Scientist: The binder covers a patch of hydrophobic strands and their flanking loops on the flagellar assembly factor FliW, from an unclassified Oribacterium.

The target sequence is: MELQTKDYGSIEYEEEDLFFFPDGLFGFPEIKHFLPLCLNEQEDSTMLLLHGVENPSIAFVVLDPFSIEPNYAPRLTPEELGYLGAGSEAELSYYVTCALKNDYLDNTVNLKCPLVMNPANRRCMQVIMEDSPYDYRKSLREFASIGEE

The starting design, a three-helix minibinder of 63 residues, is: GITLEELRKLVKEIMDLYDKVKEGKATKEELNKKMKEVYNSIDSPYLKQALMIEVMLEMRKRR

This is the structural model for those sequences.
């Protein structure tokens, strides 16, 4: 299968590569399939580019929240765990969306509303952890300072 | 425009230079110059920021 991206042409993919969001993302309920792409040549990066299959002009940068907040402790309701087909939070993978700014030092991530994926079935949902202490706009500035160490 | 493979190559070039800086075989100034050149060579604001985030995360992983 082939996906026409806005920024770098066509990408070949297999159906098993897709993340499946039965209810889409907040603001994009109609986009149910996302193709994840890595910029790391080994394809083991903690950052992914997500492209909407139903609308390839819709794209997100997502990253592993544990790389930013090592004590990240997501908690899901029993209903959310059931929706994902998981027995516990430990069975799931977590990604957070980035809000991209003109200056890359000002980029933020949404730690309060992770994208949650069950790797056993690739079923995904975006959750809001209302009672959590996490920010909707956690700054990446302290992590984007290259060459300062 | 730029291809996904070209993007991956640019990330690799930056990370190879970063590894050389850690080994004392290159300078931080050379790394910063390379990163600025790569950043300025990309027209897409989305891809510029995605590349910088990727590089940031890889550097943290390798430190």
């Amino acid at each position: 299968m082939e996906l026409q991206t806005k920024d770098y042409g066509s990408i070949e993919y297999e159906e098993e590569d897709l993340f499946f969001f039965p209810d889409g993302l907040f603001g994009f309920p109609e986009i149910k399939h996302f193709l994840p792409l890595c910029l790391n040549e080994q394809e083991d990066s903690t950052m992914l580019l997500l492209h909407g299959v139903e609308n390839p002009s819709i794209a997100f940068v997502v990253l592993d929240p544990f790389s930013i907040e090592p004590n990240y402790a997501p908690r899901l309701t029993p209903e959310e765990l059931g929706y994902l087909g998981a027995g516990s939070e430990a069975e799931l993978s977590y990604y957070v969306t980035c809000a991209l700014k003109n200056d890359y030092l000002d980029n933020t991530v949404n730690l309060k509303c992770p994208l949650v994926m069950n790797p056993a079935n690739r079923r995904c949902m975006q959750v809001i952890m209302e009672d959590s202490p996490y920010d909707y706009r956690k700054s990446l500035r302290e992590f984007a300072s290259i060459g300062e160490e | 425009g730029i291809t996904l493979e070209e993007l991956r190559k640019l990330v690799k070039e930056i990370m190879d230079l970063y590894d050389k800086v850690k080994e004392g075989k290159a300078t931080k100034e050379e790394l910063n110059k390379k990163m600025k050149e790569v950043y300025n060579s990309i027209d897409s604001p989305y891809l510029k920021q995605a590349l910088m985030i990727e590089v940031m995360l890889e550097m943290r992983k390798r430190r």

How is each candidate judged?

Colleague: Against the current lead, meaning the best design so far. All structures and effects come from computational prediction, not measurement.

Scientist: Take N to D at position 32 and L to I at position 47. Binder N32 grazes target I146, and L47 rests against target D7 and Y8. What happens?

Colleague: Binding is predicted to stay about the same, so the starting design remains the lead. D32 has no stable contact, and I47 keeps leucine's partners, as an equally large hydrophobic residue plausibly would.

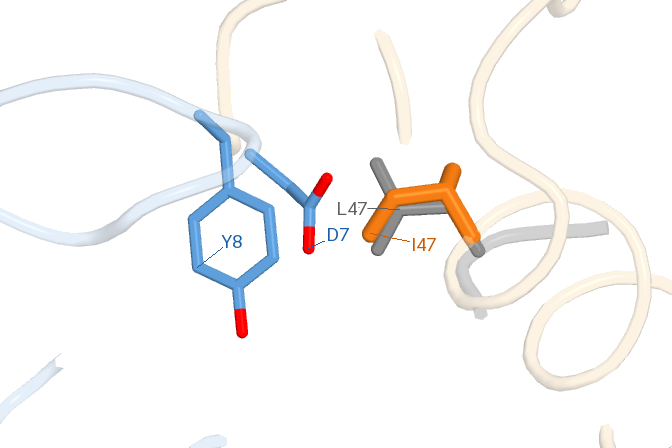
L to I at position 47 beside target D7 and Y8, with the old side chain gray, the new one orange and target residues blue. The close-ups each come from a single predicted structure, whose polar contacts are dashed; the text counts only contacts that most of the models share.

Scientist: What about Q to N at position 49 with L to I at position 51? Q49 lies against target L100 and Y104, hydrogen-bonding to N107 and the backbone of K101, N102 and Y104. L51 only brushes target L39.

Colleague: The pair is predicted to improve binding greatly and is carried forward. N49 loses the N102 and Y104 backbone bonds but keeps the rest, while I51 stays marginal. Binder Y39 now meets target Y104. A shorter amide may let the helix settle better, though neither substitution can take sole credit.

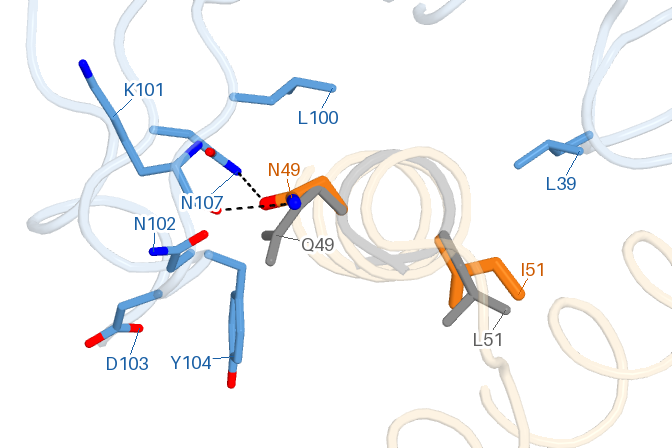
Q to N at position 49 and L to I at position 51, with target L39, L100 to Y104 and N107.

Scientist: Suppose we make L to F at position 4 and I to L at position 51. L4 nestles against target Y8, I11 and L37, and I51 skims target L39.

Colleague: That is predicted to impair binding, so both are dropped. F4 additionally reaches target L39 and L51 remains peripheral, but binder L7 loses target Y8, and binder Y46 its packing against F60. Either the ring or the restored leucine could be responsible.

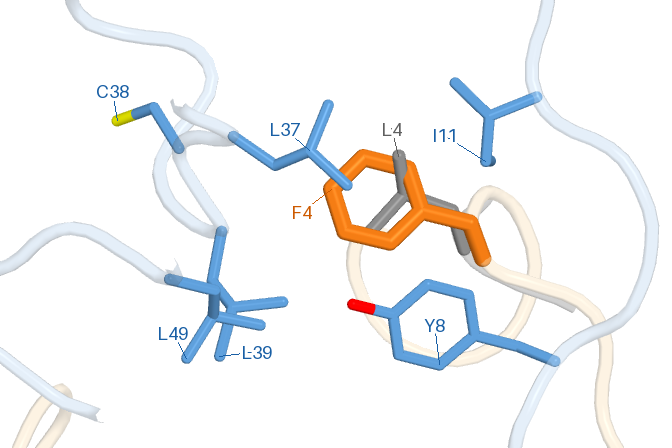
L to F at position 4 among target Y8, I11, L37 and L39.

Scientist: And K to E at position 28 with M to L at position 56? In the current lead, K28 has no lasting contact, and M56 touches target L140, F143 and A144.

Colleague: No real change in binding is predicted, and the lead stands. E28 also stays clear of the target. L56 keeps A144 and trades the others for Y104, perhaps an even hydrophobic exchange.

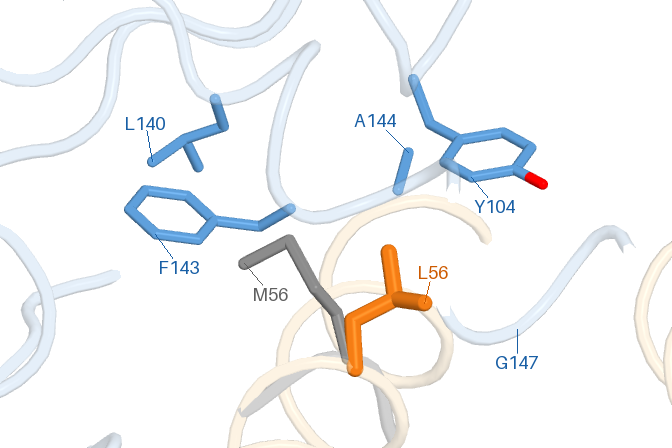
M to L at position 56, with target Y104, L140, F143 and A144.

Scientist: How does R to E at position 8 fare? Binder R8 hydrogen-bonds to the backbone of target C38 and lies along L39 and E41.

Colleague: The prediction is impaired binding, and arginine stays. E8 still touches target L39 but cannot donate that hydrogen bond, and its negative charge sits near E41. Both probably count against it.

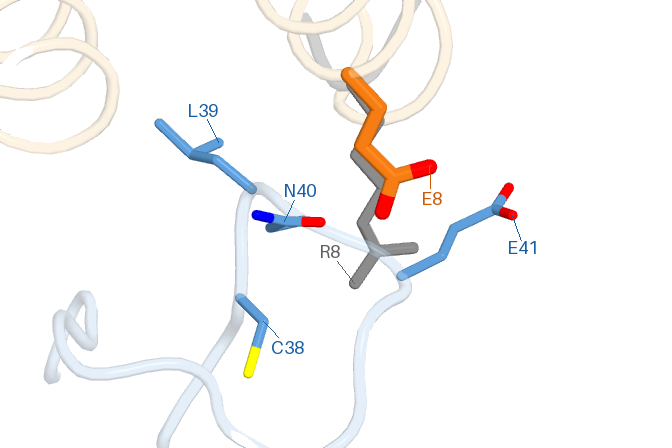
R to E at position 8 beside target C38 to E41.

Scientist: Consider R to G at position 8 with N to D at position 49. R8 holds that same target loop, while N49 touches target L100 and Y104 and bonds to N107 and the K101 backbone.

Colleague: Binding is predicted to be severely impaired, so the candidate is discarded. It has no reliable modelled placement, leaving no contacts to read. Glycine removes a side chain and can loosen a helix, and aspartate lacks the amide's hydrogen-bond donor. Either might matter.

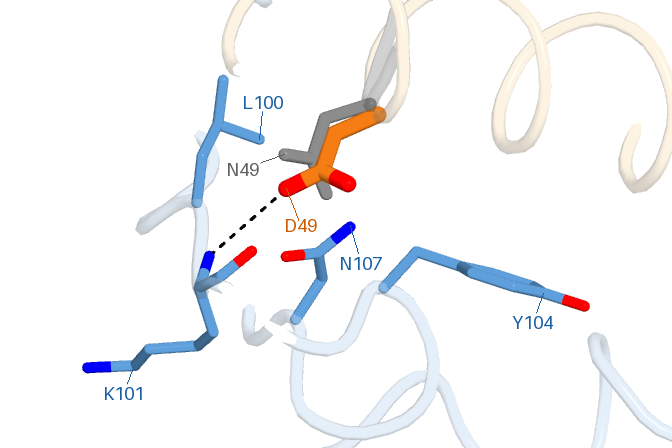
N to D at position 49, with target L100, K101, Y104 and N107.

Scientist: What of I to W at position 51, where isoleucine has only a glancing contact with target L39?

Colleague: Tryptophan is predicted to impair binding and is not kept. It makes hardly any contact either, while binder L4, L7 and R8 lose target L37, Y8 and E41, respectively. Its bulk may displace the first helix.

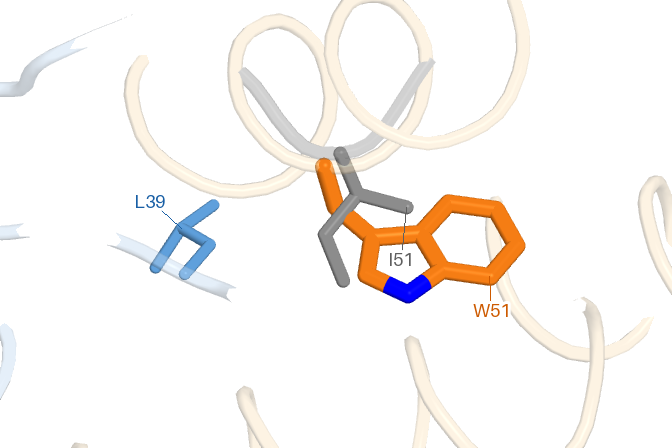
I to W at position 51 near target L39.

Scientist: Then Y to F at position 46? Binder Y46 sits among target L49, A59, F60, V61 and L100, with a hydrogen bond to the F60 backbone.

Colleague: This is predicted to improve binding by a large margin, and it joins the lead. F46 keeps those neighbors and adds target D7, despite losing the bond. Burying a hydroxyl means stripping away its water, and in this hydrophobic pocket the bond probably fails to repay that cost.

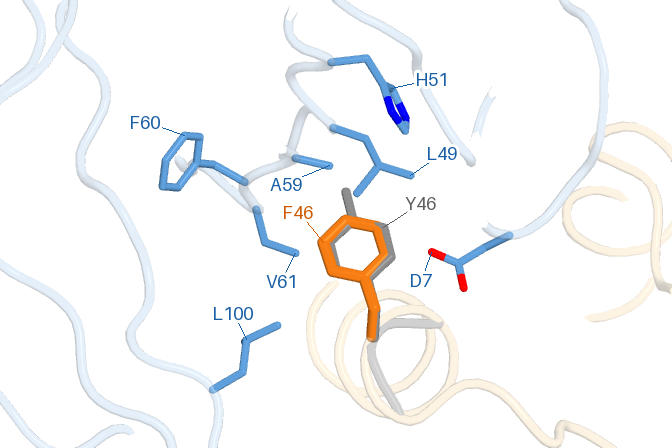
Y to F at position 46 among target D7, L49, A59, F60, V61 and L100.

Scientist: What does R to L at position 8 do? Besides its bond to the target's C38 backbone and its contact with L39, R8 now forms a salt bridge with E41.

Colleague: It is predicted to impair binding sharply, so R8 remains. L8 touches target L39 and N40 but offers neither bond nor charge. Hydrophobic contact alone seems a poor replacement.

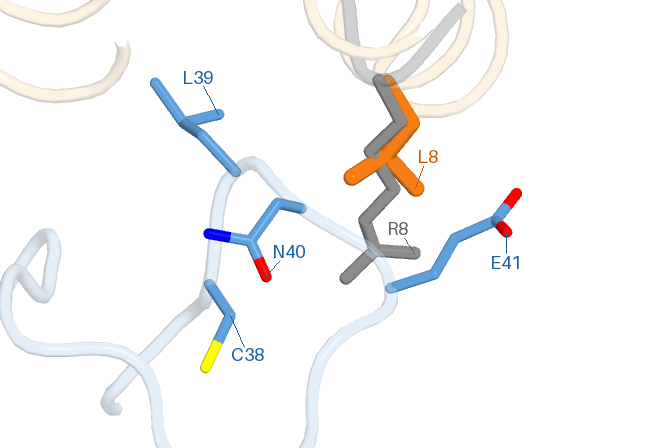
R to L at position 8 beside target C38 to E41.

Scientist: Say we combine L to Y at position 7 with R to F at position 8. L7 leans on target Y8 and L39, and R8 has the partners just described.

Colleague: Predicted binding is heavily impaired, and neither is retained. Y7 loses target Y8. F8 lies along target L39, N40 and E41 without arginine's polar interactions. That fits the other replacements of R8, though the tyrosine may contribute.

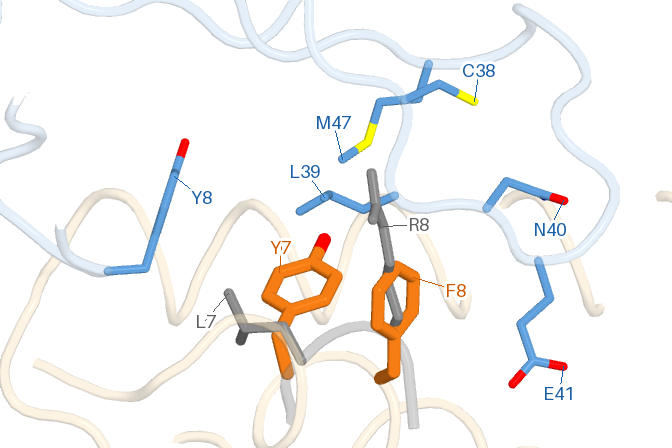
L to Y at position 7 and R to F at position 8, with target Y8, C38 to E41 and M47.

Scientist: How about T to V at position 3 and E to D at position 58? T3 just brushes target Y8, as E58 does target N40.

Colleague: Together they are predicted to impair binding and are set aside. V3 stays marginal. D58 hydrogen-bonds to target N40 but sits near the like-charged E43, and binder K61 loses its salt bridge to target D44. The shorter acid may suit this acidic loop poorly, but its effect isn't isolated.

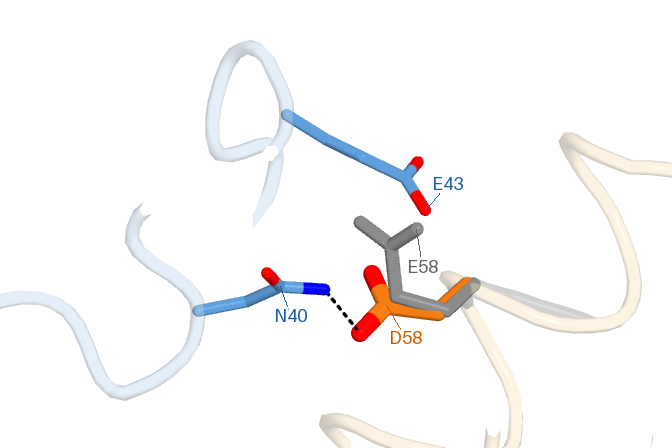
E to D at position 58 beside target N40 and E43.

Scientist: And S to W at position 44 with M to F at position 52? Binder S44 hydrogen-bonds to target D7, and M52 rests on target Y104.

Colleague: A large impairment of binding is predicted, so the lead is unchanged. Both rings keep the old partners, but W44 lacks the hydrogen bond, and binder L4 loses target Y8. The lost bond or the added bulk could explain it.

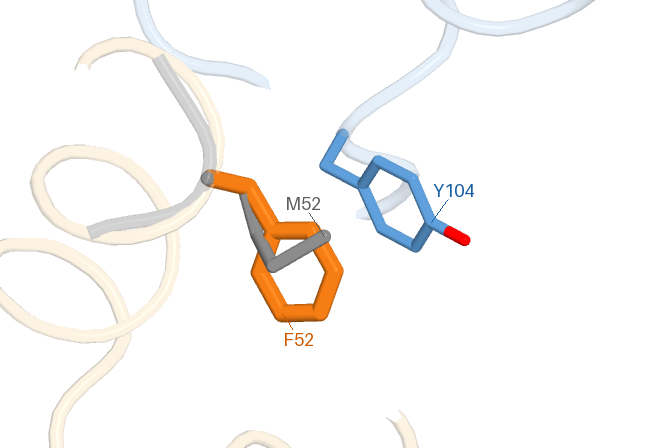
M to F at position 52 against target Y104.

Scientist: What follows from L to Y at position 4 and R to Q at position 63? L4 contacts target Y8, I11 and L37, while R63 hardly reaches target S145.

Colleague: Binding is predicted to be essentially unchanged, and the pair is not adopted. Y4 adds target C38 and L39, including a bond to the C38 backbone, while Q63 has no persistent contact. There seems to be room for a ring at position 4, with no evident benefit.

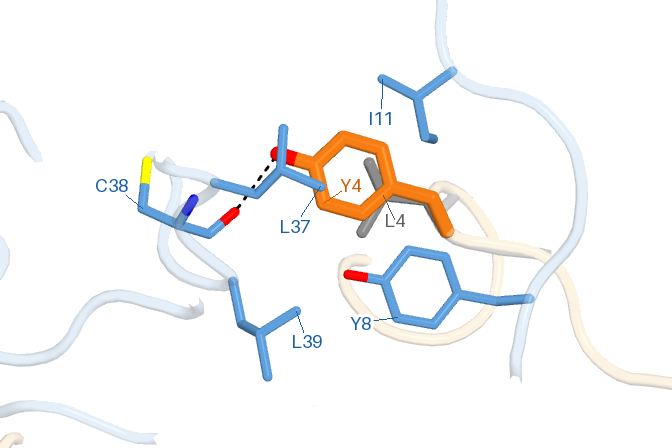
L to Y at position 4 among target Y8, I11 and L37 to L39.

Scientist: What about K to R at position 61? K61 forms a salt bridge with target D44 and bonds to its backbone.

Colleague: The swap is predicted to leave binding much as it is, so lysine stays. R61 keeps the salt bridge without the backbone bond, suggesting that bond matters little.

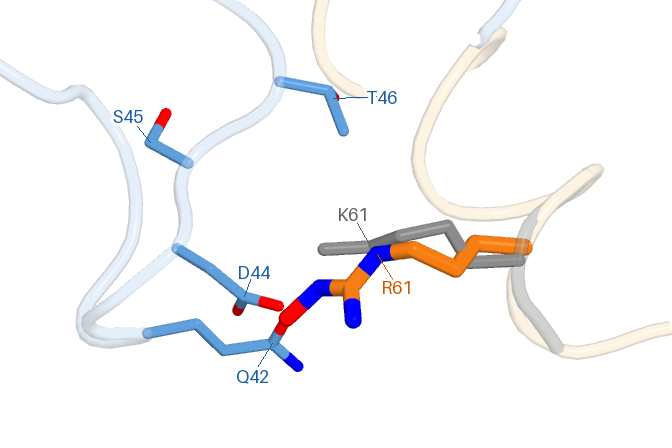
K to R at position 61, with target Q42, D44, S45 and T46.

Scientist: Now take M to Q at position 59 with R to Q at position 63. M59 has no settled contact, and R63 grazes target S145.

Colleague: These are predicted to improve binding, and both enter the current lead. Q59 lies against target S145, hydrogen-bonding to it and to the I146 backbone, while Q63 stays unengaged. An amide able to pair with the target's tail is the likelier cause, although Q59 never appears alone.

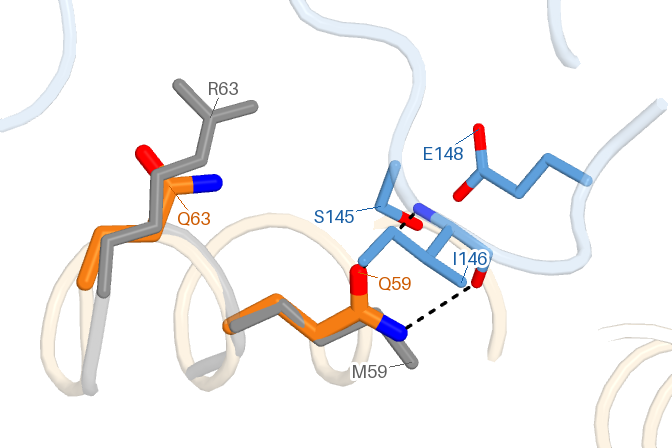
M to Q at position 59 and R to Q at position 63, with target S145, I146 and E148.

Scientist: How do N to R at position 32 and K to G at position 61 compare? N32 now bonds to the backbone of target G147. K61 touches target T46 and keeps its bonds to D44.

Colleague: Little change in binding is predicted, and the lead holds. R32 only skims target E148, and G61 has no steady partner. Those polar contacts appear dispensable, perhaps because water competes for them.

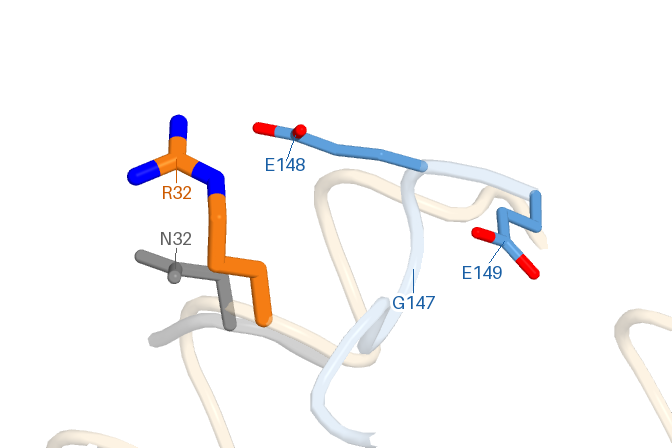
N to R at position 32 near target G147, E148 and E149.

Scientist: And V to S at position 55? Valine makes only faint contact with target S145.

Colleague: Serine is predicted to impair binding, so it is left out. It has no stable contact, and binder L31, I53 and L57 lose target I146, C98 and M47, respectively. Valine may support the binder's own packing and so position other side chains.

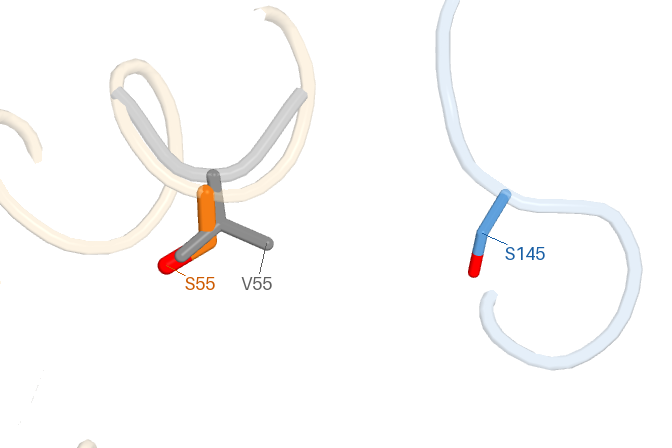
V to S at position 55 near target S145.

Scientist: What about N to Y at position 49 with I to L at position 53? N49 touches target L100 and bonds to N107 and the K101 backbone. I53 sits against target M47 and C98.

Colleague: That combination is predicted to impair binding substantially and is dropped. Y49 lies along target L100, K101 and N102 without the hydrogen bonds. L53 loses target C98, and binder F46 loses F60. The ring may crowd a site suited to a small amide, though leucine could share the blame.

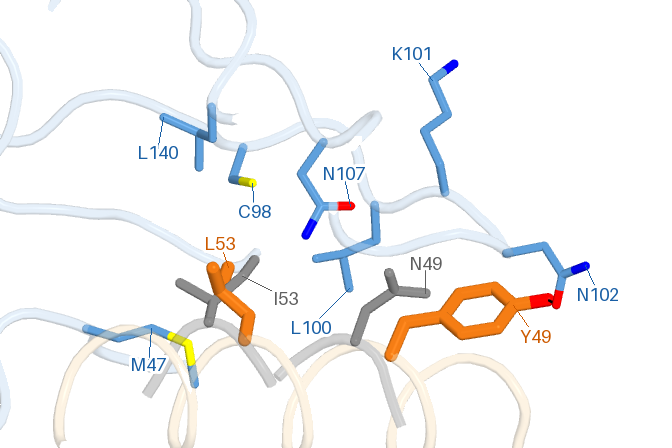
N to Y at position 49 and I to L at position 53, with target M47, C98, L100 to N102, N107 and L140.

Scientist: And I to L at position 2 with N to K at position 32? I2 brushes target D7 and Y8, and N32 bonds to the target's G147 backbone.

Colleague: Predicted binding scarcely moves, and neither is kept. L2 stays peripheral, and K32 touches target G147 without the bond, again suggesting a tolerant position.

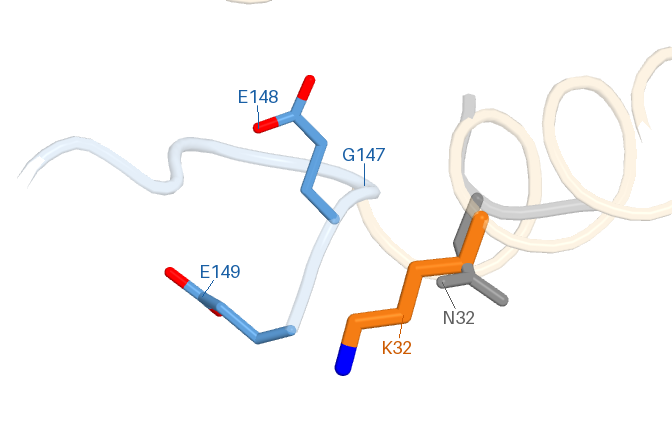
N to K at position 32 near target G147, E148 and E149.

Scientist: Which design comes out best overall?

Colleague: The one carrying F46, N49, I51, Q59 and Q63. It is predicted to bind far better than the start, with a confidently modelled interface.

Its sequence is: GITLEELRKLVKEIMDLYDKVKEGKATKEELNKKMKEVYNSIDSPFLKNAIMIEVMLEQRKRQ

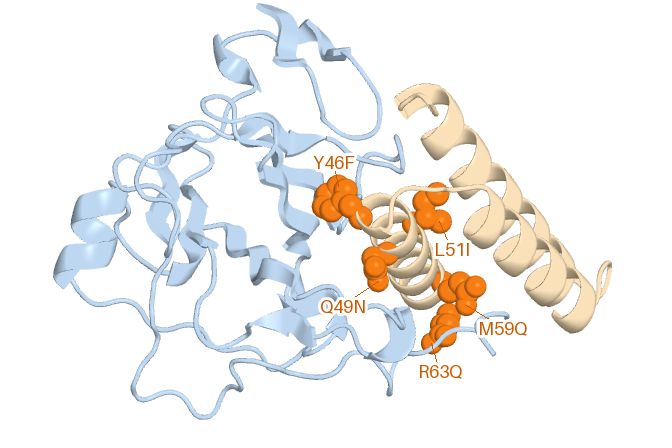
The final complex, with the target pale blue, the binder pale orange and side chains that differ from the start as orange spheres.

Scientist: So what does this target want from a binder?

Colleague: The predictions favor a hydrophobic center with well-placed polar groups around it. Binder position 46 prefers phenylalanine to tyrosine in the pocket around target F60, V61 and L100. Binder I53, M56 and L57 extend that surface over target M47, C98, L63 and F143, while binder L4, L7 and L47 gather around target Y8.

The clearest polar preference is arginine at position 8, facing target E41 and the C38 backbone. With less certainty, because they change only in pairs, the predictions favor asparagine at 49 for target K101 and N107, serine at 44 for target D7, and glutamine at 59 for target S145 and I146. Binder positions 32, 61 and 63 look tolerant.

They disfavor acidic or hydrophobic replacements at position 8, tryptophan at 51 and serine at 55, so even residues that hardly meet the target need care. Large rings at 44, 49 or 52, and aspartate at 49 or 58, are also suspect, though each appears only alongside another substitution.